Q: What is the target, and where is its site?

A: It is a carboxypeptidase regulatory-like domain-containing protein from Pseudomonadota, possibly just one domain of it. The site spans a helix, strands bearing aromatic and aliphatic side chains, and nearby loops. All structures and binding changes here are computed, not measured.

Q: The binder is a nanobody, numbered sequentially along its chain.

The target sequence: MLVAAGLLSVASGMQQATTAQGQKYVSGGVSDDERIEMQAQRDRYSLWVLTAASKSGAYLSNVQVVITDAQKKAVFDAPLDGPWLFVDLPLGRYTVQATYQGETQTRVTTIHPGDHHQAIFYFDTGDTTSVSLDTAPR

The starting nanobody: EVQLVESGGRLVRTGGSLRLSCAASGSISDVINMGWFRQAPGKEREVVALIGTGDGYAWHADFVKGRFTISRDNAKNTVYLQMNSLKPEDTAVYYCAARVWITRGYYWGQGTQVTVSS

A model of the two together, with the target as the first chain:
């Protein structure tokens, strides 16, 4: 797979693996380089899960994500080190649960042929827009 | 780079309604969500509502739930904020915001003033 030059996914904190049912996924997005690399390959995955602070827009880490299929079988269940999880799910209906600091949000999504489905979860972290961002009006 | 232009802010009476619009241009294929923030004099900017460009999922802050509705016209790259049952405390400059894949935060429009009178 990504037998990589050895300095890539391991050093960046990106994780590329398969679910228990064999679906490929990638998680990460902590650094700018990781986000550029993941964004460039996002079309290989049918579901894109993103987590961010609602107020500042800052990308989050340590969000627990659980994805279950229509039979309520877990196909993904892990904390994310970074804000992004892309997973190549077969066609069907899924429930995505994201938990951050004790707050759980749930999204139901259906994977259609030729589709890429985005699920963005917003959590109130108490941070402000003025501190950490490239958010200044330009 | 994304440019955002808000419109629709004006003076309305308590209990009235208003619809804000925000047109996005530039590198819009990279936009993952858009939304509305507001800032009243002497207060911090606060999120009002967000909507995903890919999934259409709408999120609303608790203080506007049931009164404000965000929506998006995919063909025009425009988001709207329908504001009903307006109260004087809704008086603020309303800012359109957009997030792209790479950035850690939002791009901002110039703002549109909403004033709710008694």
């Amino acid at each position: 797979m990504l037998v990589a030059a050895g300095l890539l996914s391991v050093a960046s904190g990106m994780q590329q693996a398969t679910t228990a049912q064999g679906q490929k996924y990638v998680s990460g997005g902590v650094s700018d380089d990781e986000r550029i690399e993941m964004q460039a390959q996002r079309d290989r995955y049918s579901l894109w899960v993103l987590t961010a602070a609602s107020k500042s827009g800052a990308y989050l880490s340590n969000v627990q994500v659980v994805i279950t299929d229509a039979q309520k079988k877990a196909v993904f269940d892990a904390p994310l080190d970074g804000p992004w999880l892309f997973v190549d799910l077969p066609l069907g209906r899924y429930t995505v649960q994201a938990t951050y600091q004790g707050e759980t949000q749930t999204r139901v999504t259906t994977i259609h042929p030729g589709d890429h489905h985005q699920a963005i979860f917003y959590f109130d972290t108490g941070d402000t827009t003025s501190v950490s961002l490239d958010t200044a009006p330009r | 780079e994304v440019q955002l232009v808000e419109s629709g802010g004006r003076l309305v009476r308590t209990g009235g309604s208003l619809r804000l619009s925000c047109a996005a241009s530039g590198s819009i294929s990279d936009v993952i969500n858009m939304g509305w923030f507001r800032q009243a004099p002497g207060k911090e900017r606060e999120v009002v509502a967000l909507i995903g460009t890919g999934d259409g999922y709408a999120w609303h802050a608790d203080f506007v739930k049931g009164r404000f509705t965000i929506s998006r016209d995919n063909a025009k790259n425009t988001v709207y904020l329908q504001m009903n049952s307006l109260k004087p405390e809704d008086t603020a400059v309303y800012y359109c915001a957009a997030r792209v894949w790479i950035t850690r935060g939002y791009y901002w429009g110039q703002g549109t003033q909403v004033t709710v009178s008694s």

Should Trp101Phe, in the binder's CDR3, go into affinity maturation?

A: No, it is predicted to weaken binding. Trp101 lies against target Gln39, Arg42, Trp48, Leu50, Trp84 and Phe86. With phenylalanine no reliable pose emerges, perhaps because one ring cannot fill this broad patch.

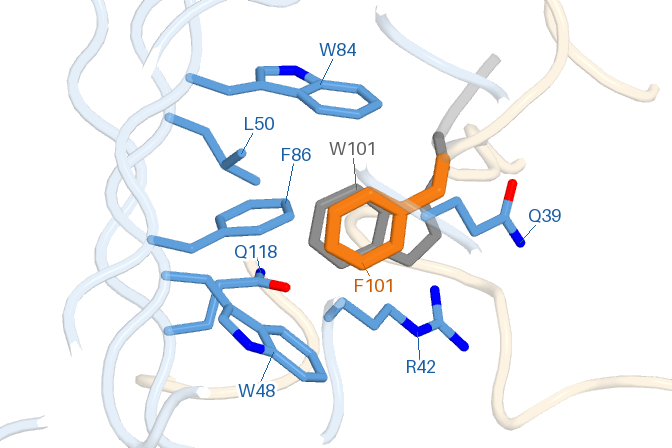
Trp101Phe (old side chain gray, new orange) is shown among blue target residues including Trp48, Leu50 and Trp84. Dashes in these pictures mark polar contacts in a single prediction; the text goes by what most predictions agree on, which may be fewer bonds.

Q: Do Asn33Asp in CDR1 and Gly52Asn in CDR2 undermine what the starting design does well?

A: No, they build on it, improving predicted binding, and both are kept. Asp33 retains the hydrogen bond to target Tyr122. Where glycine only grazes target Gln118, Asn52 hydrogen-bonds to its backbone and side chain and rests against target Ile120. Those bonds plausibly help, though neither replacement is tested alone.

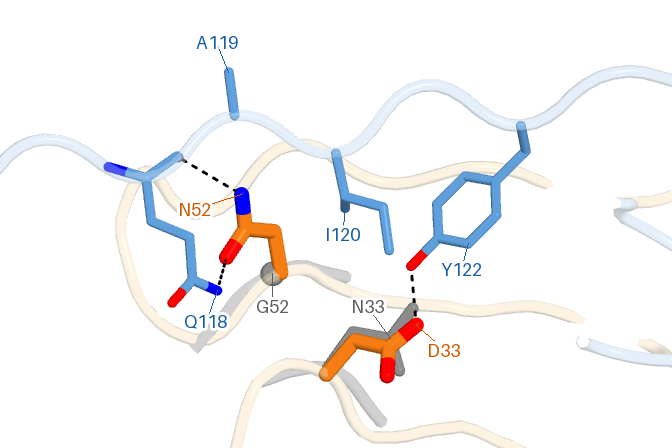
Asn33Asp and Gly52Asn appear with target Gln118, Ile120 and Tyr122.

Q: Tighter or looser after Trp101Phe on this new background?

A: Looser, by prediction. Phenylalanine keeps most of the patch and gains a backbone hydrogen bond to target Tyr59, but both it and binder Ile32 lose target Leu50. The larger indole seems to cover this surface better.

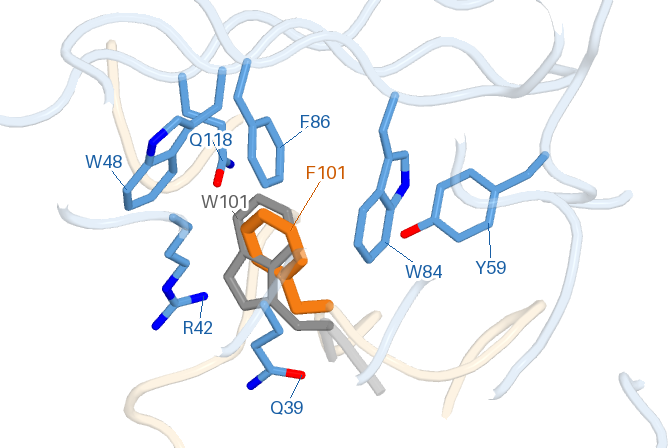
Trp101Phe is shown with target Trp48, Tyr59, Trp84 and Phe86.

Q: Should Ser29Tyr in CDR1 and Asn52Tyr go forward?

A: No, predicted binding falls sharply, with no dependable pose. Ser29 only brushes target Arg42, but Asn52 bonds twice to target Gln118, which a bulky ring probably cannot reproduce. Either replacement could contribute.

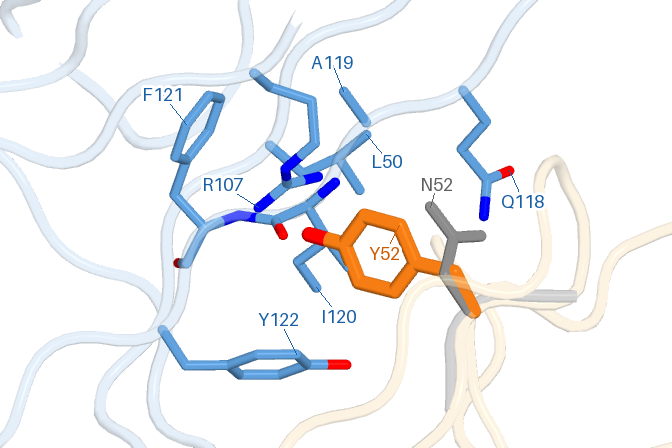
Asn52Tyr is laid onto the earlier design's pose beside target Gln118, Ile120 and Tyr122.

Q: Do Ile28Thr in CDR1 and Trp59Thr in CDR2 undermine the best design so far?

A: No, modelled binding improves, and both are kept. Binder position 28 has no lasting target contact either way. Thr59 still meets target Tyr122 but gives up target Ser54, while binder Tyr57 gains contact with that same tyrosine. The contacts do not clearly explain the gain.

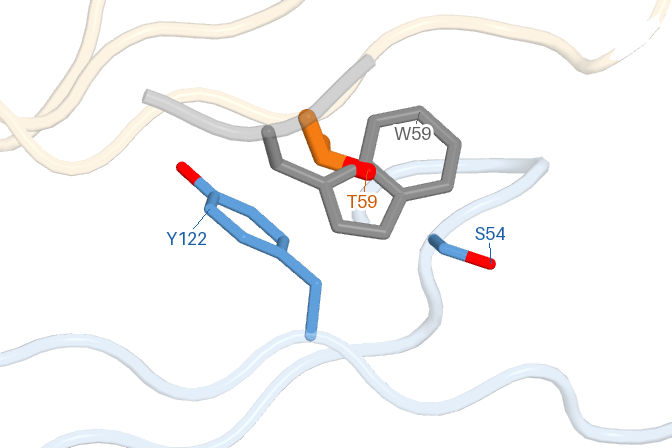
Trp59Thr appears beside target Ser54 and Tyr122.

Q: Tighter or looser after Ile32Phe in CDR1 and Arg99Asp in CDR3?

A: Much looser in the prediction, with no settled pose. Ile32 contacts target Leu50 and bonds through its backbone to target Gln118. Arg99 bonds to the backbone of target Gly57 and lies against target Tyr59. A ring may crowd the first spot, and a short acid may fall short at the second.

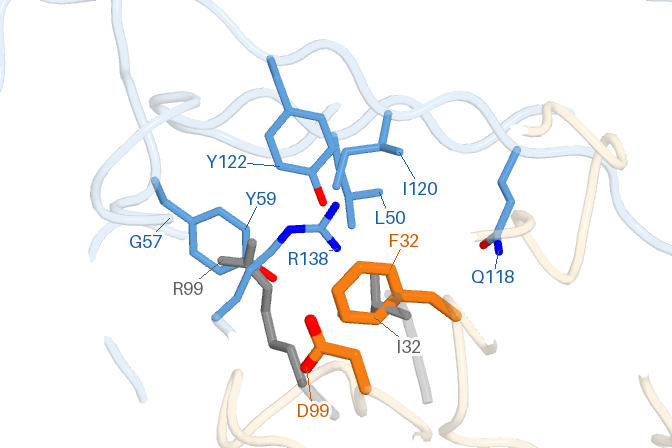
Ile32Phe and Arg99Asp are drawn with target Leu50, Gly57, Tyr59 and Gln118.

Q: Should the CDR2 pair Asn52Tyr and Tyr57Phe enter affinity maturation?

A: No, expected binding is far weaker, and the binder cannot be placed reliably. Tyr57 rests against target Arg107 and Tyr122, and phenylalanine removes only its hydroxyl. Suspicion falls on losing Asn52's hydrogen bonds again, although that replacement is never isolated.

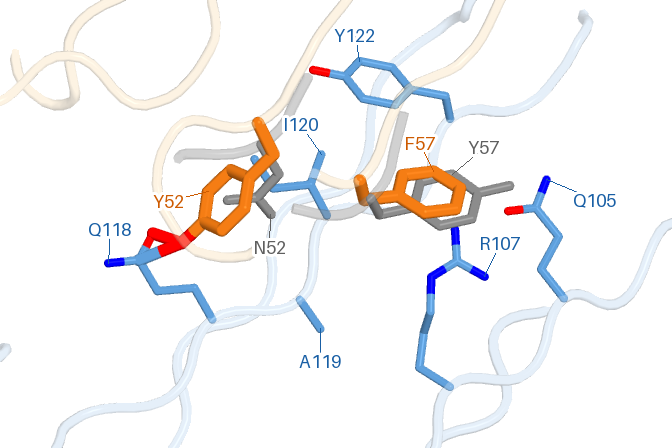
Asn52Tyr and Tyr57Phe appear with target Arg107, Gln118 and Tyr122.

Q: Do Asp33Leu and Thr59Tyr undermine the existing interface?

A: Yes, predicted binding suffers badly, and the pose is uncertain. Both original residues meet target Tyr122. Leucine cannot supply Asp33's hydrogen bond, and tyrosine adds bulk, but their effects cannot be separated.

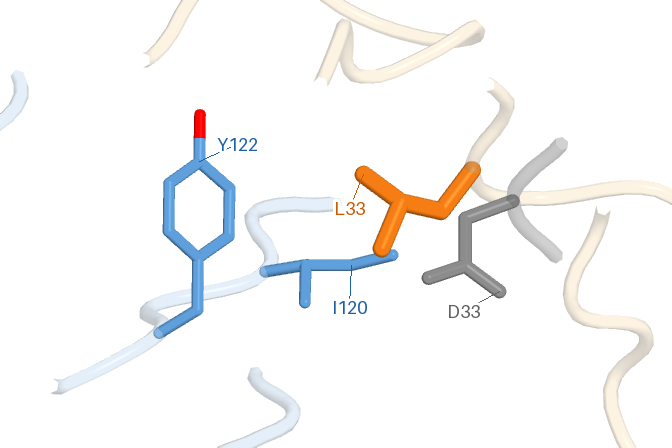
Asp33Leu is shown beside target Ile120 and Tyr122.

Q: Tighter or looser after Gly105Pro in CDR3?

A: Far looser, as modelled. Glycine has no stable target contact, whereas proline touches target Leu133, and other contacts appear elsewhere. That does not explain the loss; perhaps the loop needs glycine's backbone freedom.

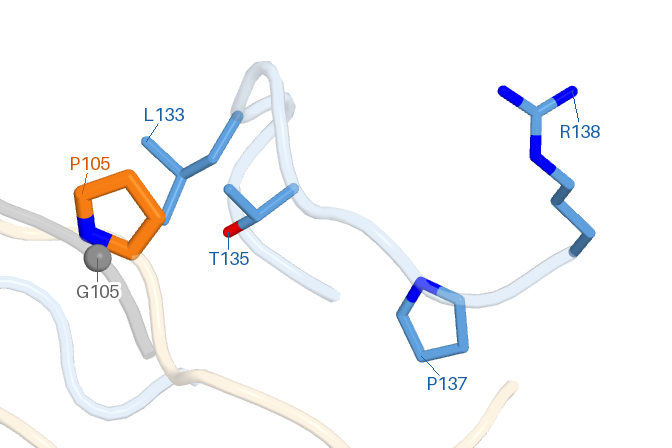
Gly105Pro appears with target Leu133, Thr135 and Pro137.

Q: Should Ser29Gly and Trp101Tyr go forward?

A: No, they are predicted to weaken binding greatly. Binder position 29 still just grazes target Arg42. Tyr101 adds hydrogen bonds to target Arg42 and Gln118 but loses target Trp48 and Phe86. Although two residues change, this fits a preference for tryptophan's broad ring surface.

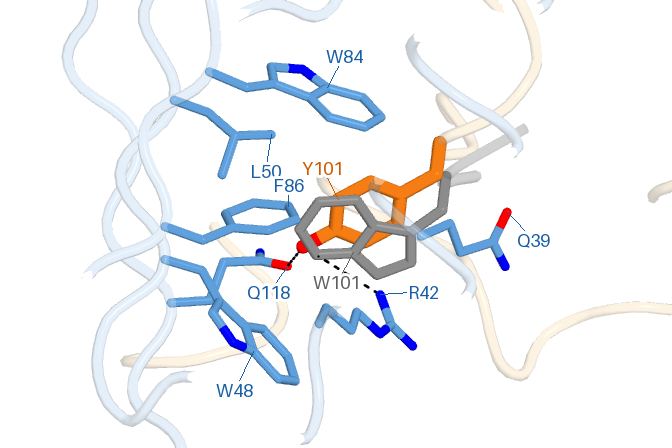
Trp101Tyr is drawn with target Arg42, Trp48, Phe86 and Gln118.

Q: Does Asp55Thr in CDR2 undermine the best design so far?

A: Yes, computed binding drops steeply, leaving no trustworthy pose. Asp55 forms a salt bridge with target Arg107 here, which neutral threonine cannot make. That may be part of the cost.

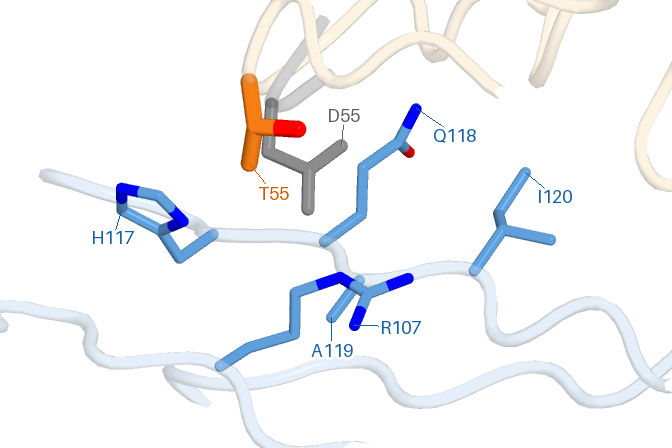
Asp55Thr appears with target Arg107, His117 and Gln118.

Q: Tighter or looser after Ile32Leu and, in CDR2, Gly54Arg?

A: Much looser, by prediction. Leu32 keeps target Leu50 and the backbone bond to target Gln118. Unlike glycine, Arg54 reaches target Trp48 and the backbone of target His116. However, the binder shifts, its Asp30 loses a salt bridge to target Arg42, and its Asn52 leaves target Ile120. Either replacement might cause the shift.

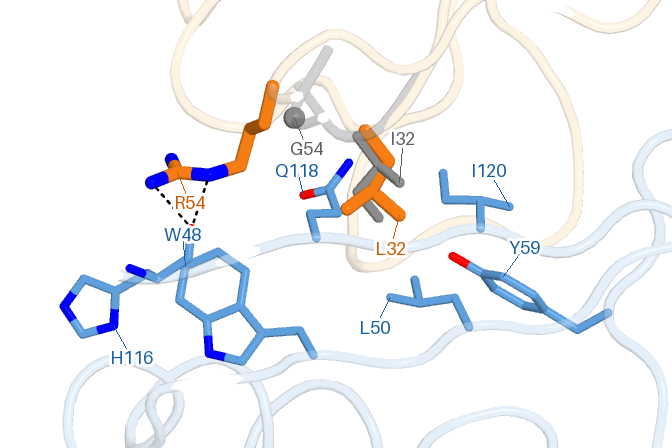
Ile32Leu and Gly54Arg are shown with target Trp48, Leu50, His116 and Gln118.

Q: Should Gly54Gln go into affinity maturation?

A: Yes, it is predicted to boost binding greatly, and it is kept. Glycine merely skims target Gln118. Glutamine hydrogen-bonds to the backbones of target His116 and Gln118 and lies against target His117 and Gln118. Its neutral amide appears to have the reach to pair with both backbone sites.

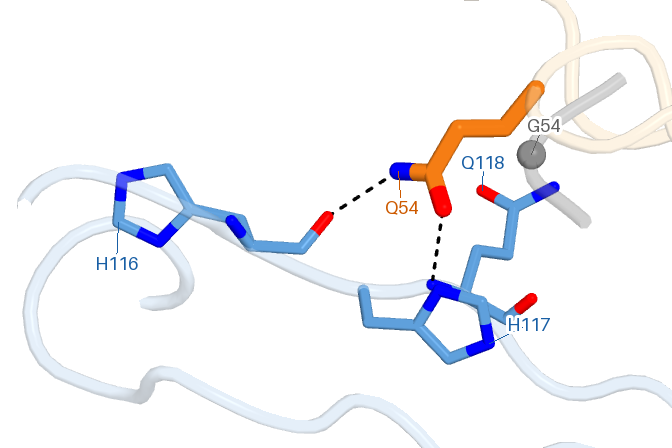
Gly54Gln appears beside target His116, His117 and Gln118.

Q: Do Asp55Thr and Arg99Gln undermine that design?

A: Yes, modelled binding is far weaker. Binder position 55 now hardly meets the target with either side chain. Gln99 keeps the bond to target Gly57 but no longer lies against target Tyr59. The binder moves, costing Asp30 its salt bridge and Ile32 its hold on target Leu50 and Gln118. New CDR3 contacts apparently do not compensate.

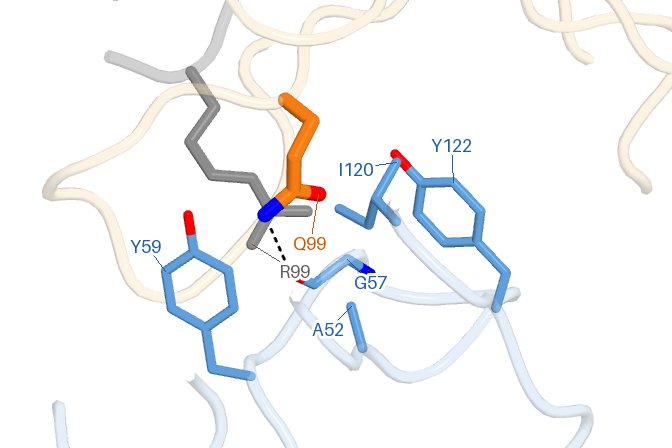
Arg99Gln is drawn with target Gly57, Tyr59 and Ile120.

Q: Tighter or looser after Gln54Thr?

A: Far looser in the prediction. Threonine keeps the bond to target Gln118's backbone but loses target His116 and His117, probably because it is too short to span them.

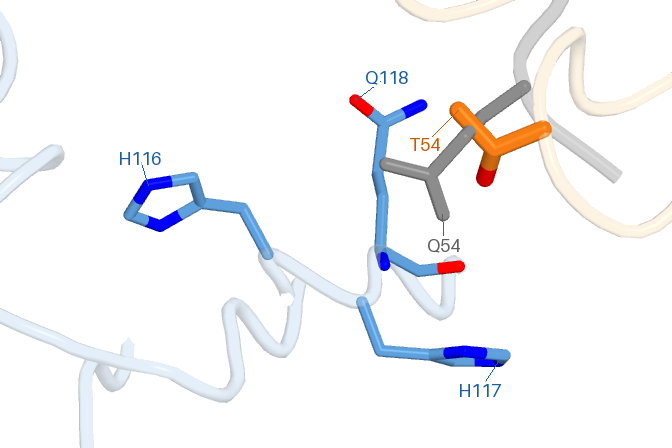
Gln54Thr is shown with target His116, His117 and Gln118.

Q: Should Asp55Leu go forward?

A: No, expected binding is much weaker. Leucine sits more fully against target Gln118, but binder Asn52 loses its bond to that residue's backbone, and framework Val47 loses its backbone bond to target Lys55. Asp55 has no salt bridge in the best design so far, so its value may also lie in shaping CDR2.

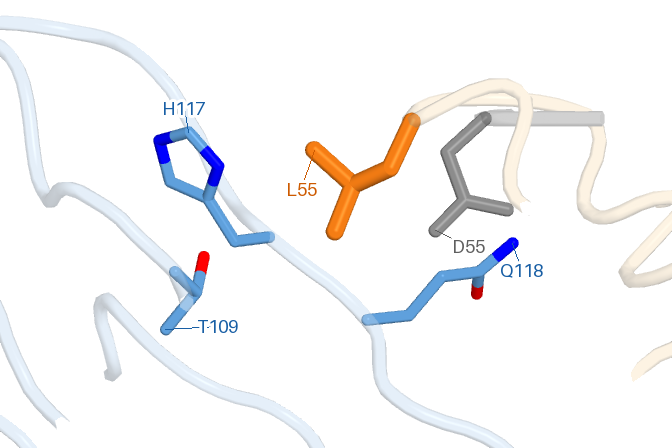
Asp55Leu appears with target Thr109, His117 and Gln118.

Q: Which design is best overall?

A: The one carrying Ile28Thr, Asn33Asp, Gly52Asn, Gly54Gln and Trp59Thr. It is predicted to bind far better than the start, with a confidently modelled interface.

Its sequence: EVQLVESGGRLVRTGGSLRLSCAASGSTSDVIDMGWFRQAPGKEREVVALINTQDGYATHADFVKGRFTISRDNAKNTVYLQMNSLKPEDTAVYYCAARVWITRGYYWGQGTQVTVSS

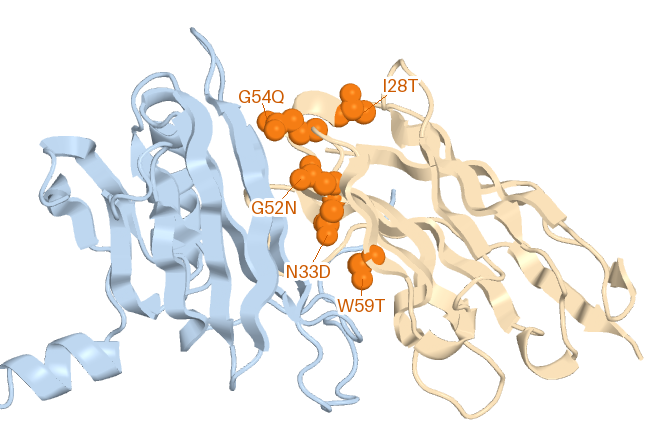
The whole complex shows the target in pale blue, the binder in pale orange and side chains differing from the start as orange spheres.

Q: What does this target want from a binder?

A: The predictions favor tryptophan at binder position 101, covering target Trp48, Leu50, Trp84 and Phe86. They also favor two CDR2 amides, Asn52 and Gln54, which between them bond to the target backbone at His116 and Gln118. Single replacements support keeping Trp101, Gln54, Asp55 and Gly105. Evidence for Asn52 comes only from paired changes, as it does for Ile32 against target Leu50, Asp33 and a small Thr59 at target Tyr122, and the long Arg99 along target Gly57 and Tyr59.

On the binder, the predictions disfavor smaller rings at 101, threonine at 54, threonine or leucine at 55, proline at 105 and probably tyrosine at 52. They also caution against gaining new contacts at the price of shifting the binder away from established ones.